Interviewer: Which residue stands out at this site?

Designer: An aspartate on one of the target's helices, a negative charge beside a patch of alanine, isoleucine and leucine. The target is a ketosteroid isomerase-like protein from Hephaestia caeni, and the binder is a nanobody. Both the structures and the binding changes discussed here are computed, not measured.

Interviewer: The target sequence is: MTDTPESMNLLADRFFTAVEAGDIDMIANIYAEDGIIWKSFDEIETTAAQSLAYLAGARGRLRDVKYKNIRRSVFAGGFVQQHRYTCIRRSDGKAFDFPACLVVTVQDNRFVRIEEYYDSTNRKELISGD

The starting nanobody, numbered sequentially rather than by an antibody scheme, is: QVQLQESGGGLVQAGGSLRLSCAASGSLSNMLLIGWYRQAPGKQRELVAHSTIGDIIAYADSVKGRFTISRDNAKNTVYLQMNSLKPEDTAVYYCNALLIISPKGWKRYWGQGTQVTVSS

Here is the predicted structure of the unmutated complex.
């Protein structure tokens, strides 16, 4: 039920809280099964299933994941969210803090597409570039 | 291809305890989480607790401090220890597992459910 700004914001809040908590059960309830995640740094489309598997392992690689300074604009069929993404990499304790922008398309209370805009340098450094 | 079998439900007096078990069998290699939902008469099915492959545990607010989820990986079994039971906990409890079944899909598997009834 995402046909009001209030319901769209509630769905978005639920999603980002779930990512911070590593609650992949909630994320799977929000993703459309045929959903797509696109990222600006490599312009590769990944599936919702690939994203779920990645997020299921994220807490083993990252801690203290937070979305800060959230600014969200709701539109018919989705939202745009600007925020800072912060976390600590477990392998070396390095802290990350960088700006991001997400454009999310919502259909039938499910995320059908997420377009993530990050600087490619930040993404590459975070994954340890091996 | 995955089968989930719950056990341990029953009738218990308020303030009592029960331990539910869920044995998982079949093709389990890509399981991302396993856990418990419940559904009371006339209500929507709700999350009770789950445990992910990365050992992240979540509980519904209504059961925090009273229920404990745990896993025995050697037996592919998840447990729900329910203490300080209340009449409001009366429901059918379902085991649920989420598995990646292909690069483009996942599937939830449900057990048949086990009845928990808490009398006042």
């Amino acid at each position: 039920m995402t046909d009001t700004p209030e319901s769209m914001n509630l769905l978005a809040d639920r999603f980002f809280t779930a990512v911070e908590a590593g609650d992949i059960d909630m994320i799977a309830n929000i993703y459309a099964e045929d959903g797509i995640i696109w990222k600006s740094f490599d312009e590769i489309e990944t599936t919702a299933a690939q994203s779920l598997a990645y997020l299921a392992g994220a807490r083993g690689r990252l801690r203290d994941v937070k979305y800060k300074n959230i600014r969200r604009s709701v539109f018919a069929g989705g939202f745009v969210q600007q925020h800072r993404y912060t976390c600590i990499r477990r392998s070396d304790g390095k802290a990350f803090d960088f700006p991001a922008c997400l454009v999310v398309t919502v259909q039938d209370n499910r995320f059908v597409r997420i377009e993530e805009y990050y600087d490619s340098t930040n993404r590459k450094e975070l994954i340890s570039g091996d | 291809q995955v089968q989930l079998q719950e056990s341990g439900g029953g009738l218990v007096q308020a303030g009592g305890s029960l331990r539910l078990s869920c044995a998982a069998s079949g093709s389990l290699s890509n399981m991302l989480l396993i856990g418990w939902y419940r559904q009371a008469p006339g209500k929507q099915r709700e999350l009770v607790a789950h445990s992910t492959i990365g050992d992240i545990i979540a509980y519904a607010d209504s059961v925090k401090g009273r229920f404990t989820i745990s896993r025995d990986n050697a037996k592919n079994t998840v447990y729900l220890q329910m203490n300080s039971l209340k009449p409001e906990d009366t429901a059918v409890y379902y085991c649920n597992a989420l598995l990646i079944i292909s690069p483009k899909g996942w599937k939830r598997y449900w057990g048949q459910g086990t009845q928990v009834t808490v009398s006042s």

Each variant is compared with the reference, the best design so far. What does Leu98Asn in CDR3 do?

Designer: It is predicted to impair binding severely, leaving no reliable pose. Leu98 only grazes the target's Ala28, so its contacts explain little. A polar amide may unsettle the nanobody's own packing.

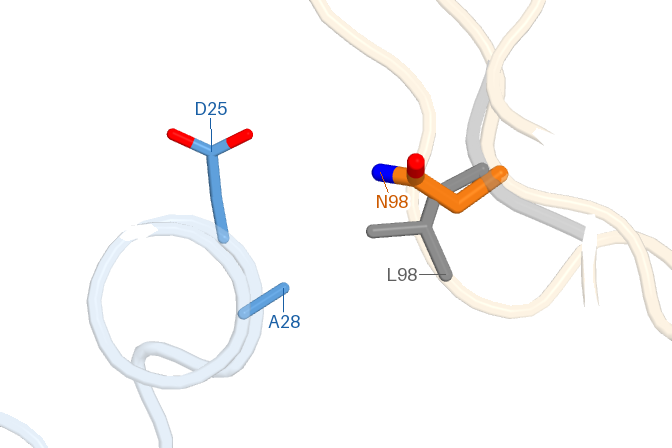
Leu98Asn overlaid on the earlier pose near Asp25 and Ala28, with the old side chain gray, the new one orange and target residues blue. Dashes in these pictures mark polar contacts in a single prediction; the discussion ignores those that don't recur across predictions.

Interviewer: And Leu32Arg, in CDR1?

Designer: That variant is a far poorer predicted binder, with no dependable placement. Leu32 rests against the target's Leu52 and Ala53, a nonpolar surface that probably cannot accommodate a long, charged side chain.

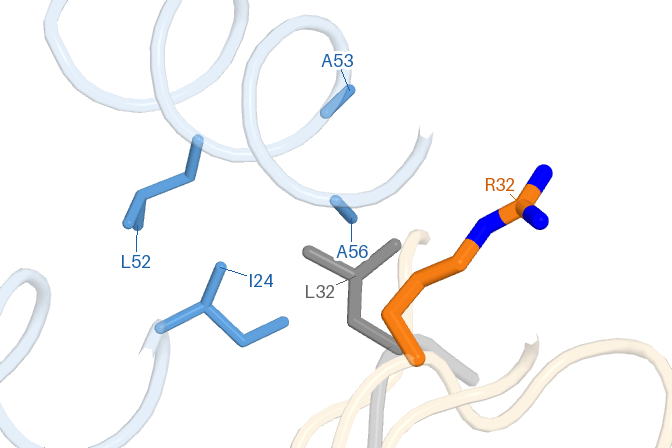
Leu32Arg overlaid on the earlier pose near the target's Leu52 and Ala53.

Interviewer: What about Thr52Phe in CDR2, with Ile100Met, Gly105Ile and Trp106Val in CDR3?

Designer: The predicted effect is strongly negative, and the pose becomes uncertain. Trp106 normally lies against the target's Ala28, Tyr31, Glu33, Ala48, Ala49 and Leu52, more surface than valine could cover. Ile100 also meets Ala49, while Thr52 and Gly105 make only light contact. No single swap can be blamed.

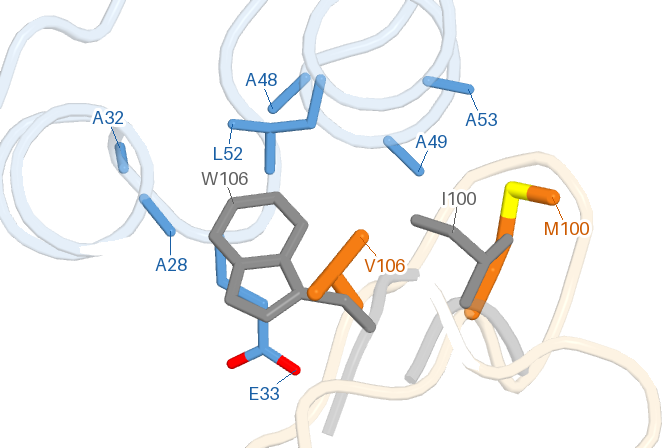
Trp106Val and Ile100Met near the target's Ala28, Ala49 and Leu52.

Interviewer: How does Gly54Arg fare in CDR2?

Designer: It is predicted to bind much more weakly, without a credible pose. Gly54 just brushes the target's Ala56. Arginine may be too large there, and it would bring positive charge near the target's Arg59 and Arg61.

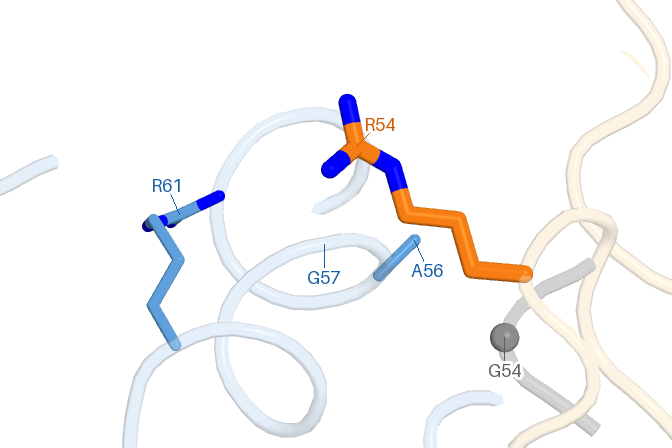
Gly54Arg beside the target's Ala56, Gly57 and Arg61.

Interviewer: Suppose Leu32Asn, Lys104Arg, Gly105Leu and Arg108Asn come together?

Designer: They are predicted to be roughly neutral, so the reference stays. The pose changes, however. The nanobody loses Arg108's salt bridge to the target's Asp25 and its hydrogen bond to Asn29. Asn32 keeps only the Ala53 contact, and Leu105 has no steady partner. Arg104, where lysine touched Thr47, now pairs with the target's Glu33 and hydrogen-bonds to the backbone of Ala28, Asn29 and Tyr31, though close to the target's like-charged Arg110. The gains may offset the losses.

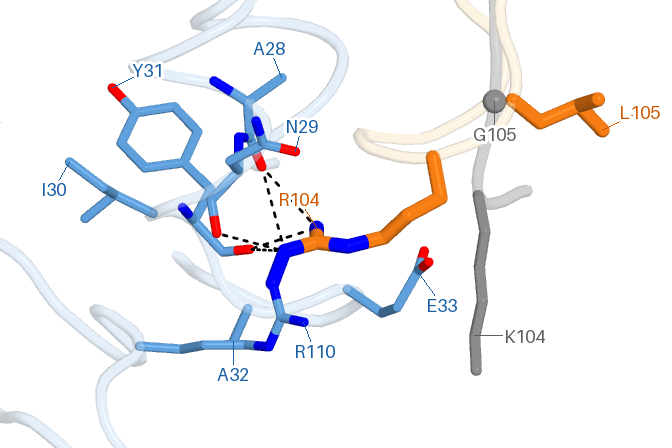
Lys104Arg and Gly105Leu near the target's Asn29, Glu33 and Arg110, with the old binder overlaid on the new pose.

Interviewer: What happens with Ala58Ile in CDR2?

Designer: It is predicted to improve binding greatly and becomes the reference. Alanine had no steady contact, whereas isoleucine reaches the target's Ala21 and Asp23. The nanobody's Leu32 and Ile53 also settle against the target's Ala56. The larger nonpolar side chain seems to fill unused space and seat the neighboring loops better.

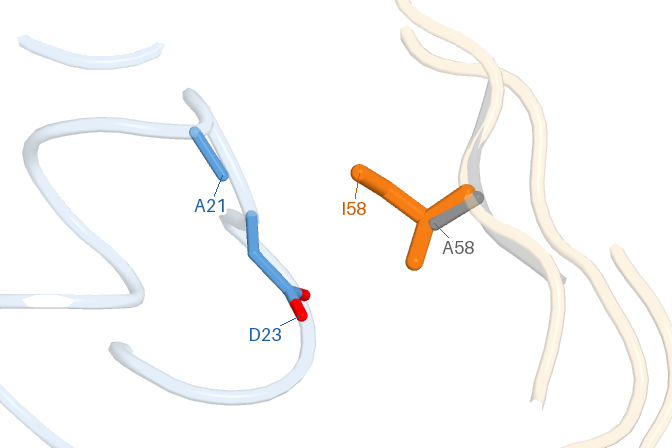
Ala58Ile beside the target's Ala21 and Asp23.

Interviewer: From there, what about Gly54Leu, Ile58Lys, Ser102Pro and Trp106Leu?

Designer: This is a much poorer predicted binder, with no trustworthy pose. It replaces both Ile58, which covers the target's Ala21 and Asp23, and the broad Trp106 ring. It also adds bulk at nanobody position 54 and stiffens CDR3 at Ser102, near the target's Ala49. Any of these could contribute.

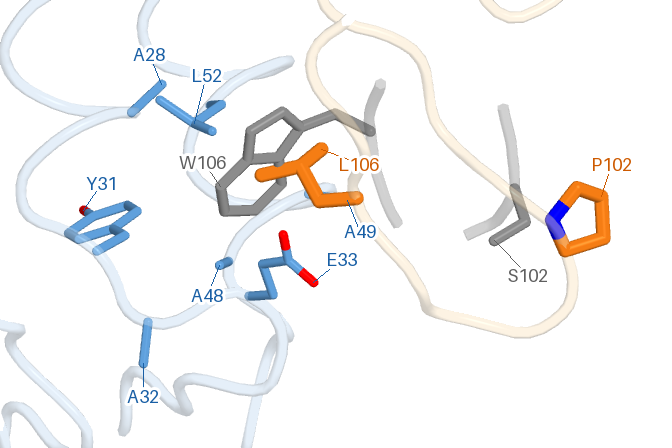
Trp106Leu and Ser102Pro near the target's Tyr31, Ala49 and Leu52.

Interviewer: And Gly105Pro by itself?

Designer: It is predicted to impair binding. Proline presses on the target's Glu33, which glycine only skimmed, and CDR2 gains hydrogen bonds to the target's Ala56. But the nanobody's Tyr37 and His50 lose their packing against Asp25, and Pro103 loses its backbone bond to Thr47. A more rigid loop may shift the whole binder.

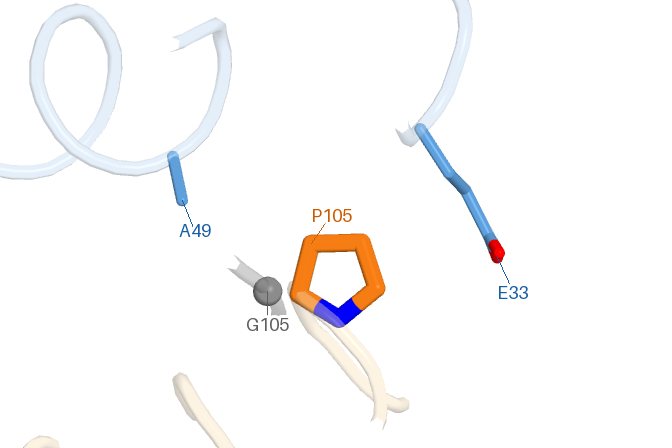
Gly105Pro near the target's Glu33 and Ala49.

Interviewer: What does Leu33Glu do in CDR1?

Designer: It is predicted to be highly deleterious, and no convincing pose remains. Leu33 lies against the target's Ile24 and Asp25, with Asp23 nearby, so an added carboxylate would probably be repelled.

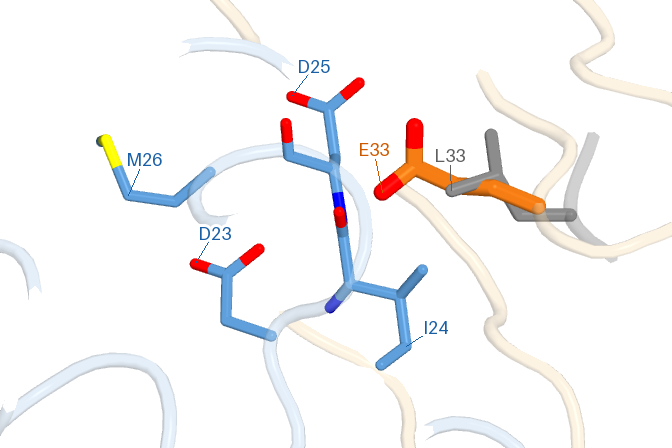
Leu33Glu overlaid on the earlier pose near the target's Asp23, Ile24 and Asp25.

Interviewer: How about Gly54Ser?

Designer: This variant is predicted to bind more tightly and becomes the reference. Where glycine hardly reached the target, serine hydrogen-bonds to the backbone of Ala56, Gly57 and Gly60 and leans on Arg59. Its small size probably lets it fit where arginine would not.

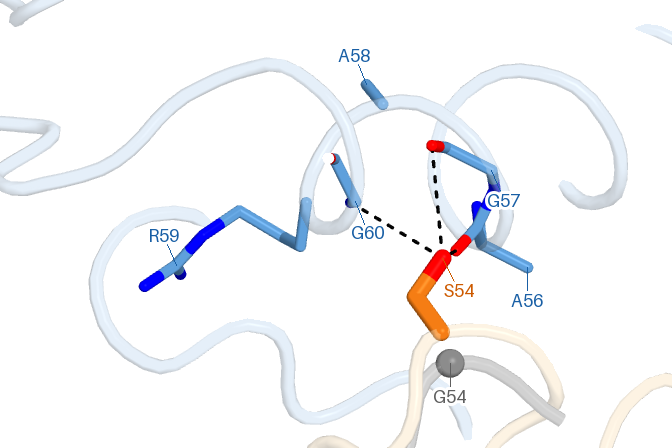
Gly54Ser beside the target's Ala56, Gly57, Arg59 and Gly60.

Interviewer: What comes of Leu32Ile, Ile100Thr, Lys104Gln and Arg108Ser?

Designer: Together they are predicted to impair binding sharply, leaving the placement unresolved. They alter the nonpolar side chains facing the target's Ala49, Leu52, Ala53 and Ala56, and remove the salt bridge to Asp25. Unlike the earlier variant lacking Arg108, this one has no Arg104 to compensate, though that may not be the cause.

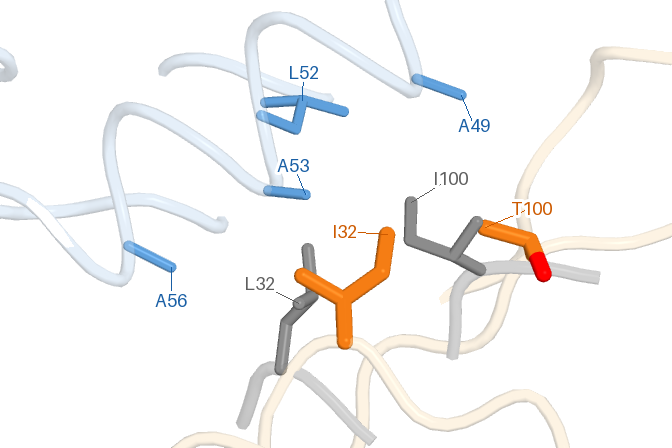
Leu32Ile and Ile100Thr near the target's Ala49, Leu52, Ala53 and Ala56.

Interviewer: And Leu33Val, Ile56Ala, Ile58Asn and Pro103Ser?

Designer: The predicted effect is negative. Val33 keeps the target's Ile24 but loses Asp25, while the nanobody's Ala56 and Asn58 only skim the stretch from Ala21 to Asp23. Ser54 loses its bond to the target's Gly60, though Ser103 preserves the backbone bond to Thr47. Thinner CDR2 packing is a plausible cause, but it is not isolated.

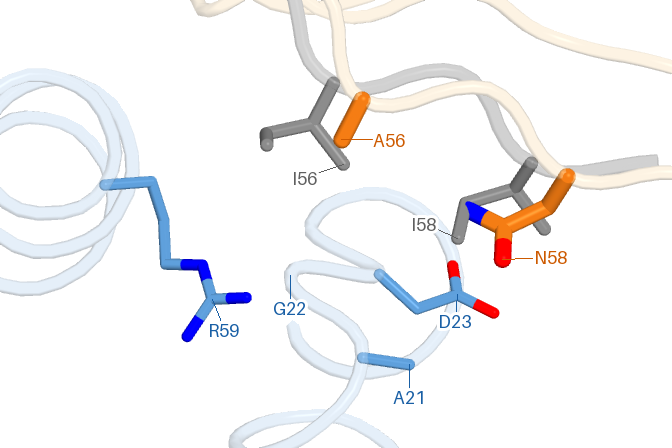
Ile56Ala and Ile58Asn near the target's Ala21, Gly22, Asp23 and Arg59.

Interviewer: What about Trp106Ile alone?

Designer: It is predicted to bind far more weakly, with no reliable pose. Here the loss belongs to that position. Isoleucine is hydrophobic too, but apparently cannot replace a broad, flat ring spanning the target's Ala28, Tyr31, Glu33, Ala48, Ala49 and Leu52.

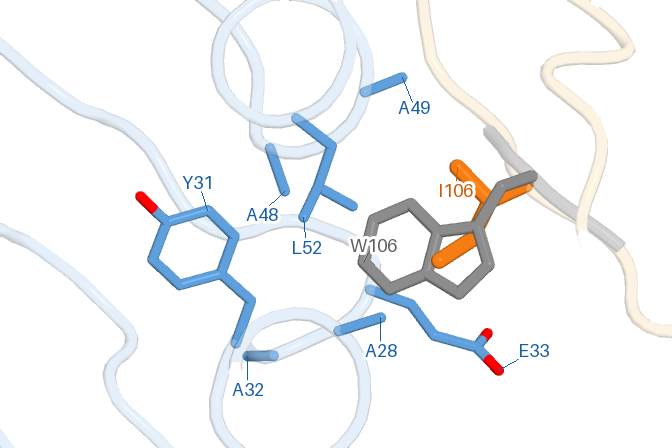
Trp106Ile near the target's Ala28, Tyr31, Ala49 and Leu52.

Interviewer: How do Leu32Glu, Leu98Ile, Ile100Val and Gly105Phe fare?

Designer: They are predicted to be very deleterious, and the pose is again uncertain. Glu32 would put a charge against the target's nonpolar Leu52, Ala53 and Ala56. The other swaps reshape CDR3 near the target's Ala28 and Ala49, so responsibility may be shared.

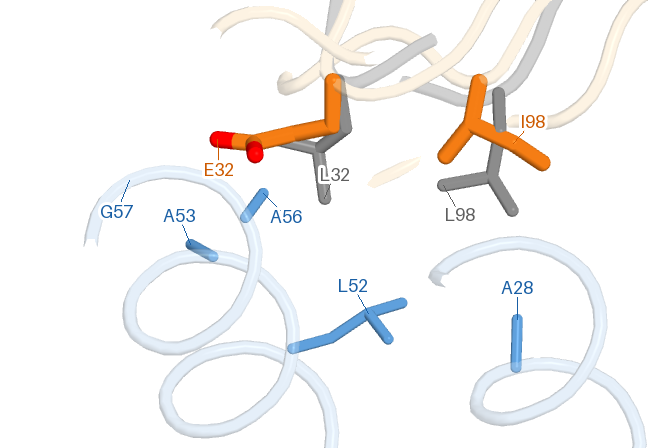
Leu32Glu and Leu98Ile overlaid on the earlier pose near the target's Ala28, Leu52 and Ala56.

Interviewer: And Leu32Ile on its own?

Designer: It is a poorer predicted binder. Isoleucine keeps the target's Leu52 and Ala56 but loses Ala53. Although CDR2 gains bonds to the Ala56 backbone, the nanobody's Ser54 lets go of Arg59 and Gly60, and His50 leaves Asp25. Branching closer to the backbone seems enough to disturb the fit.

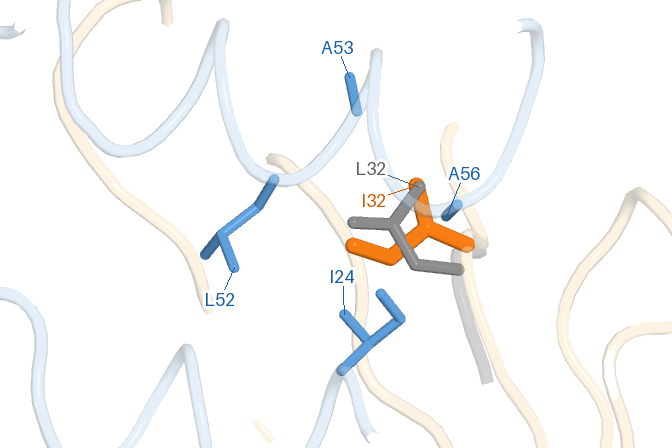
Ile at nanobody position 32, from Leu32Ile, beside the target's Leu52, Ala53 and Ala56.

Interviewer: What does Ile56Val do in CDR2?

Designer: It is predicted to be neutral, and the reference is unchanged. Valine still meets the target's Gly22 and Arg59, so isoleucine's extra carbon appears dispensable.

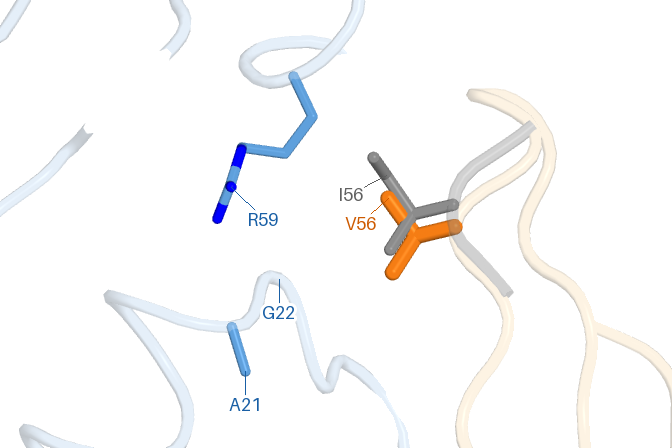
Ile56Val beside the target's Gly22 and Arg59.

Interviewer: What if Ile56Val comes with Leu33Ser, Ser54Ala and Ile57Glu?

Designer: That combination is predicted to improve binding and becomes the reference. Ser33 only lightly touches the target's Ile24 and Asp25. Ala54 gives up serine's hydrogen bonds but, like Val56, stays against the target's Arg59, and Glu57 has no steady contact. Meanwhile the nanobody's His50 gains packing and a hydrogen bond with Asp23, and Leu98 reaches Ile24. Smaller side chains may let the surfaces close up, but no one swap can take the credit.

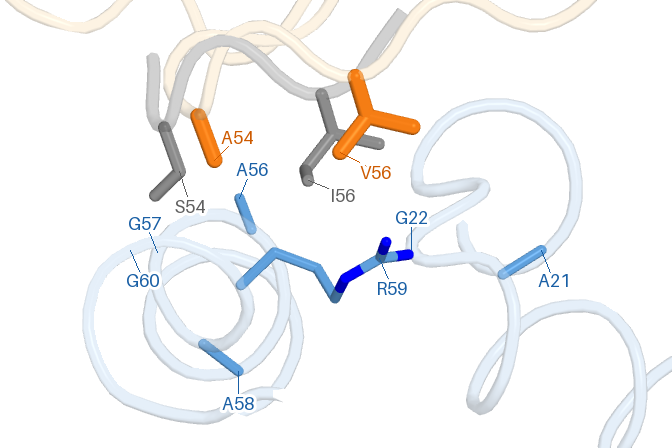
Ser54Ala and Ile56Val near the target's Gly22, Ala56 and Arg59.

Interviewer: And Pro103Leu in CDR3?

Designer: Predicted binding is essentially unchanged, so the reference stands. The hydrogen bond to the target's Thr47 survives, as it did with serine. Because it comes from the backbone, the side chain probably matters little.

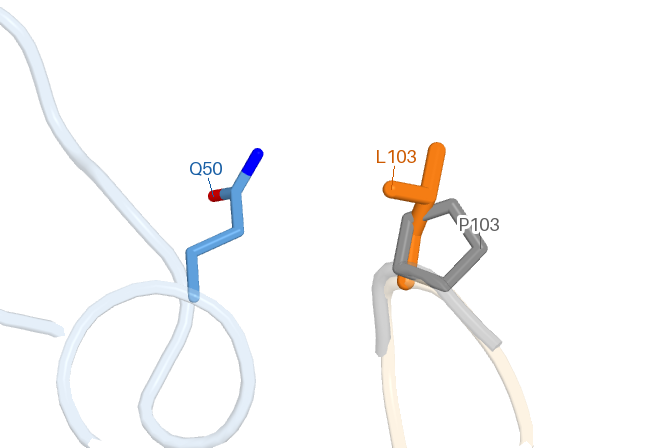
Pro103Leu near the target's Gln50.

Interviewer: Which design is best overall?

Designer: The one carrying Leu33Ser, Gly54Ala, Ile56Val, Ile57Glu and Ala58Ile. It is predicted to bind far more tightly than the starting nanobody, with a confidently modelled interface. Its sequence is: QVQLQESGGGLVQAGGSLRLSCAASGSLSNMLSIGWYRQAPGKQRELVAHSTIADVEIYADSVKGRFTISRDNAKNTVYLQMNSLKPEDTAVYYCNALLIISPKGWKRYWGQGTQVTVSS

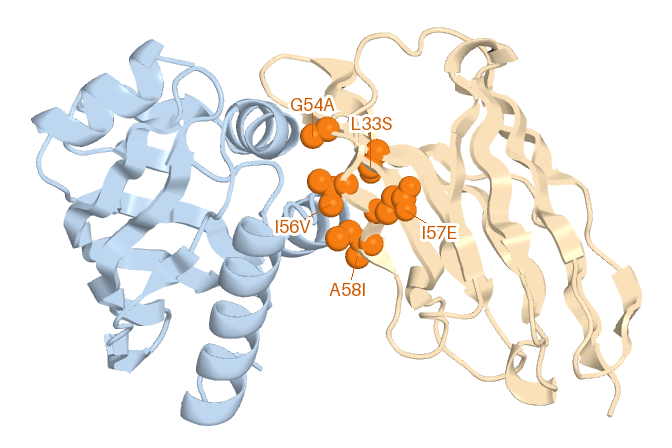
The final complex, with the target pale blue, the binder pale orange and side chains that differ from the start as orange spheres.

Interviewer: So what does this target want from a binder?

Designer: The predictions favor nonpolar packing around a polar center. On the nanobody, that means tryptophan at 106 between the target's Ala28 and Ala49, leucine at 32 against Leu52, Ala53 and Ala56, and isoleucine at 58 over Ala21 and Asp23. The binder's Leu98 and Ile100 add to that packing. Position 54 suits a small residue such as serine or alanine, and 56 accepts valine or isoleucine.

In the favored pose, the nanobody's Arg108 and Tyr37 engage the target's Asp25, His50 bonds to Asp23, and the backbone at 103 holds Thr47.

The predictions argue against shrinking Trp106, making Leu98 polar, putting arginine at 32 or 54, placing an acid at 33, or stiffening 105 with proline. Even isoleucine is predicted to be a poorer fit than leucine at 32, so shape appears to matter alongside hydrophobicity.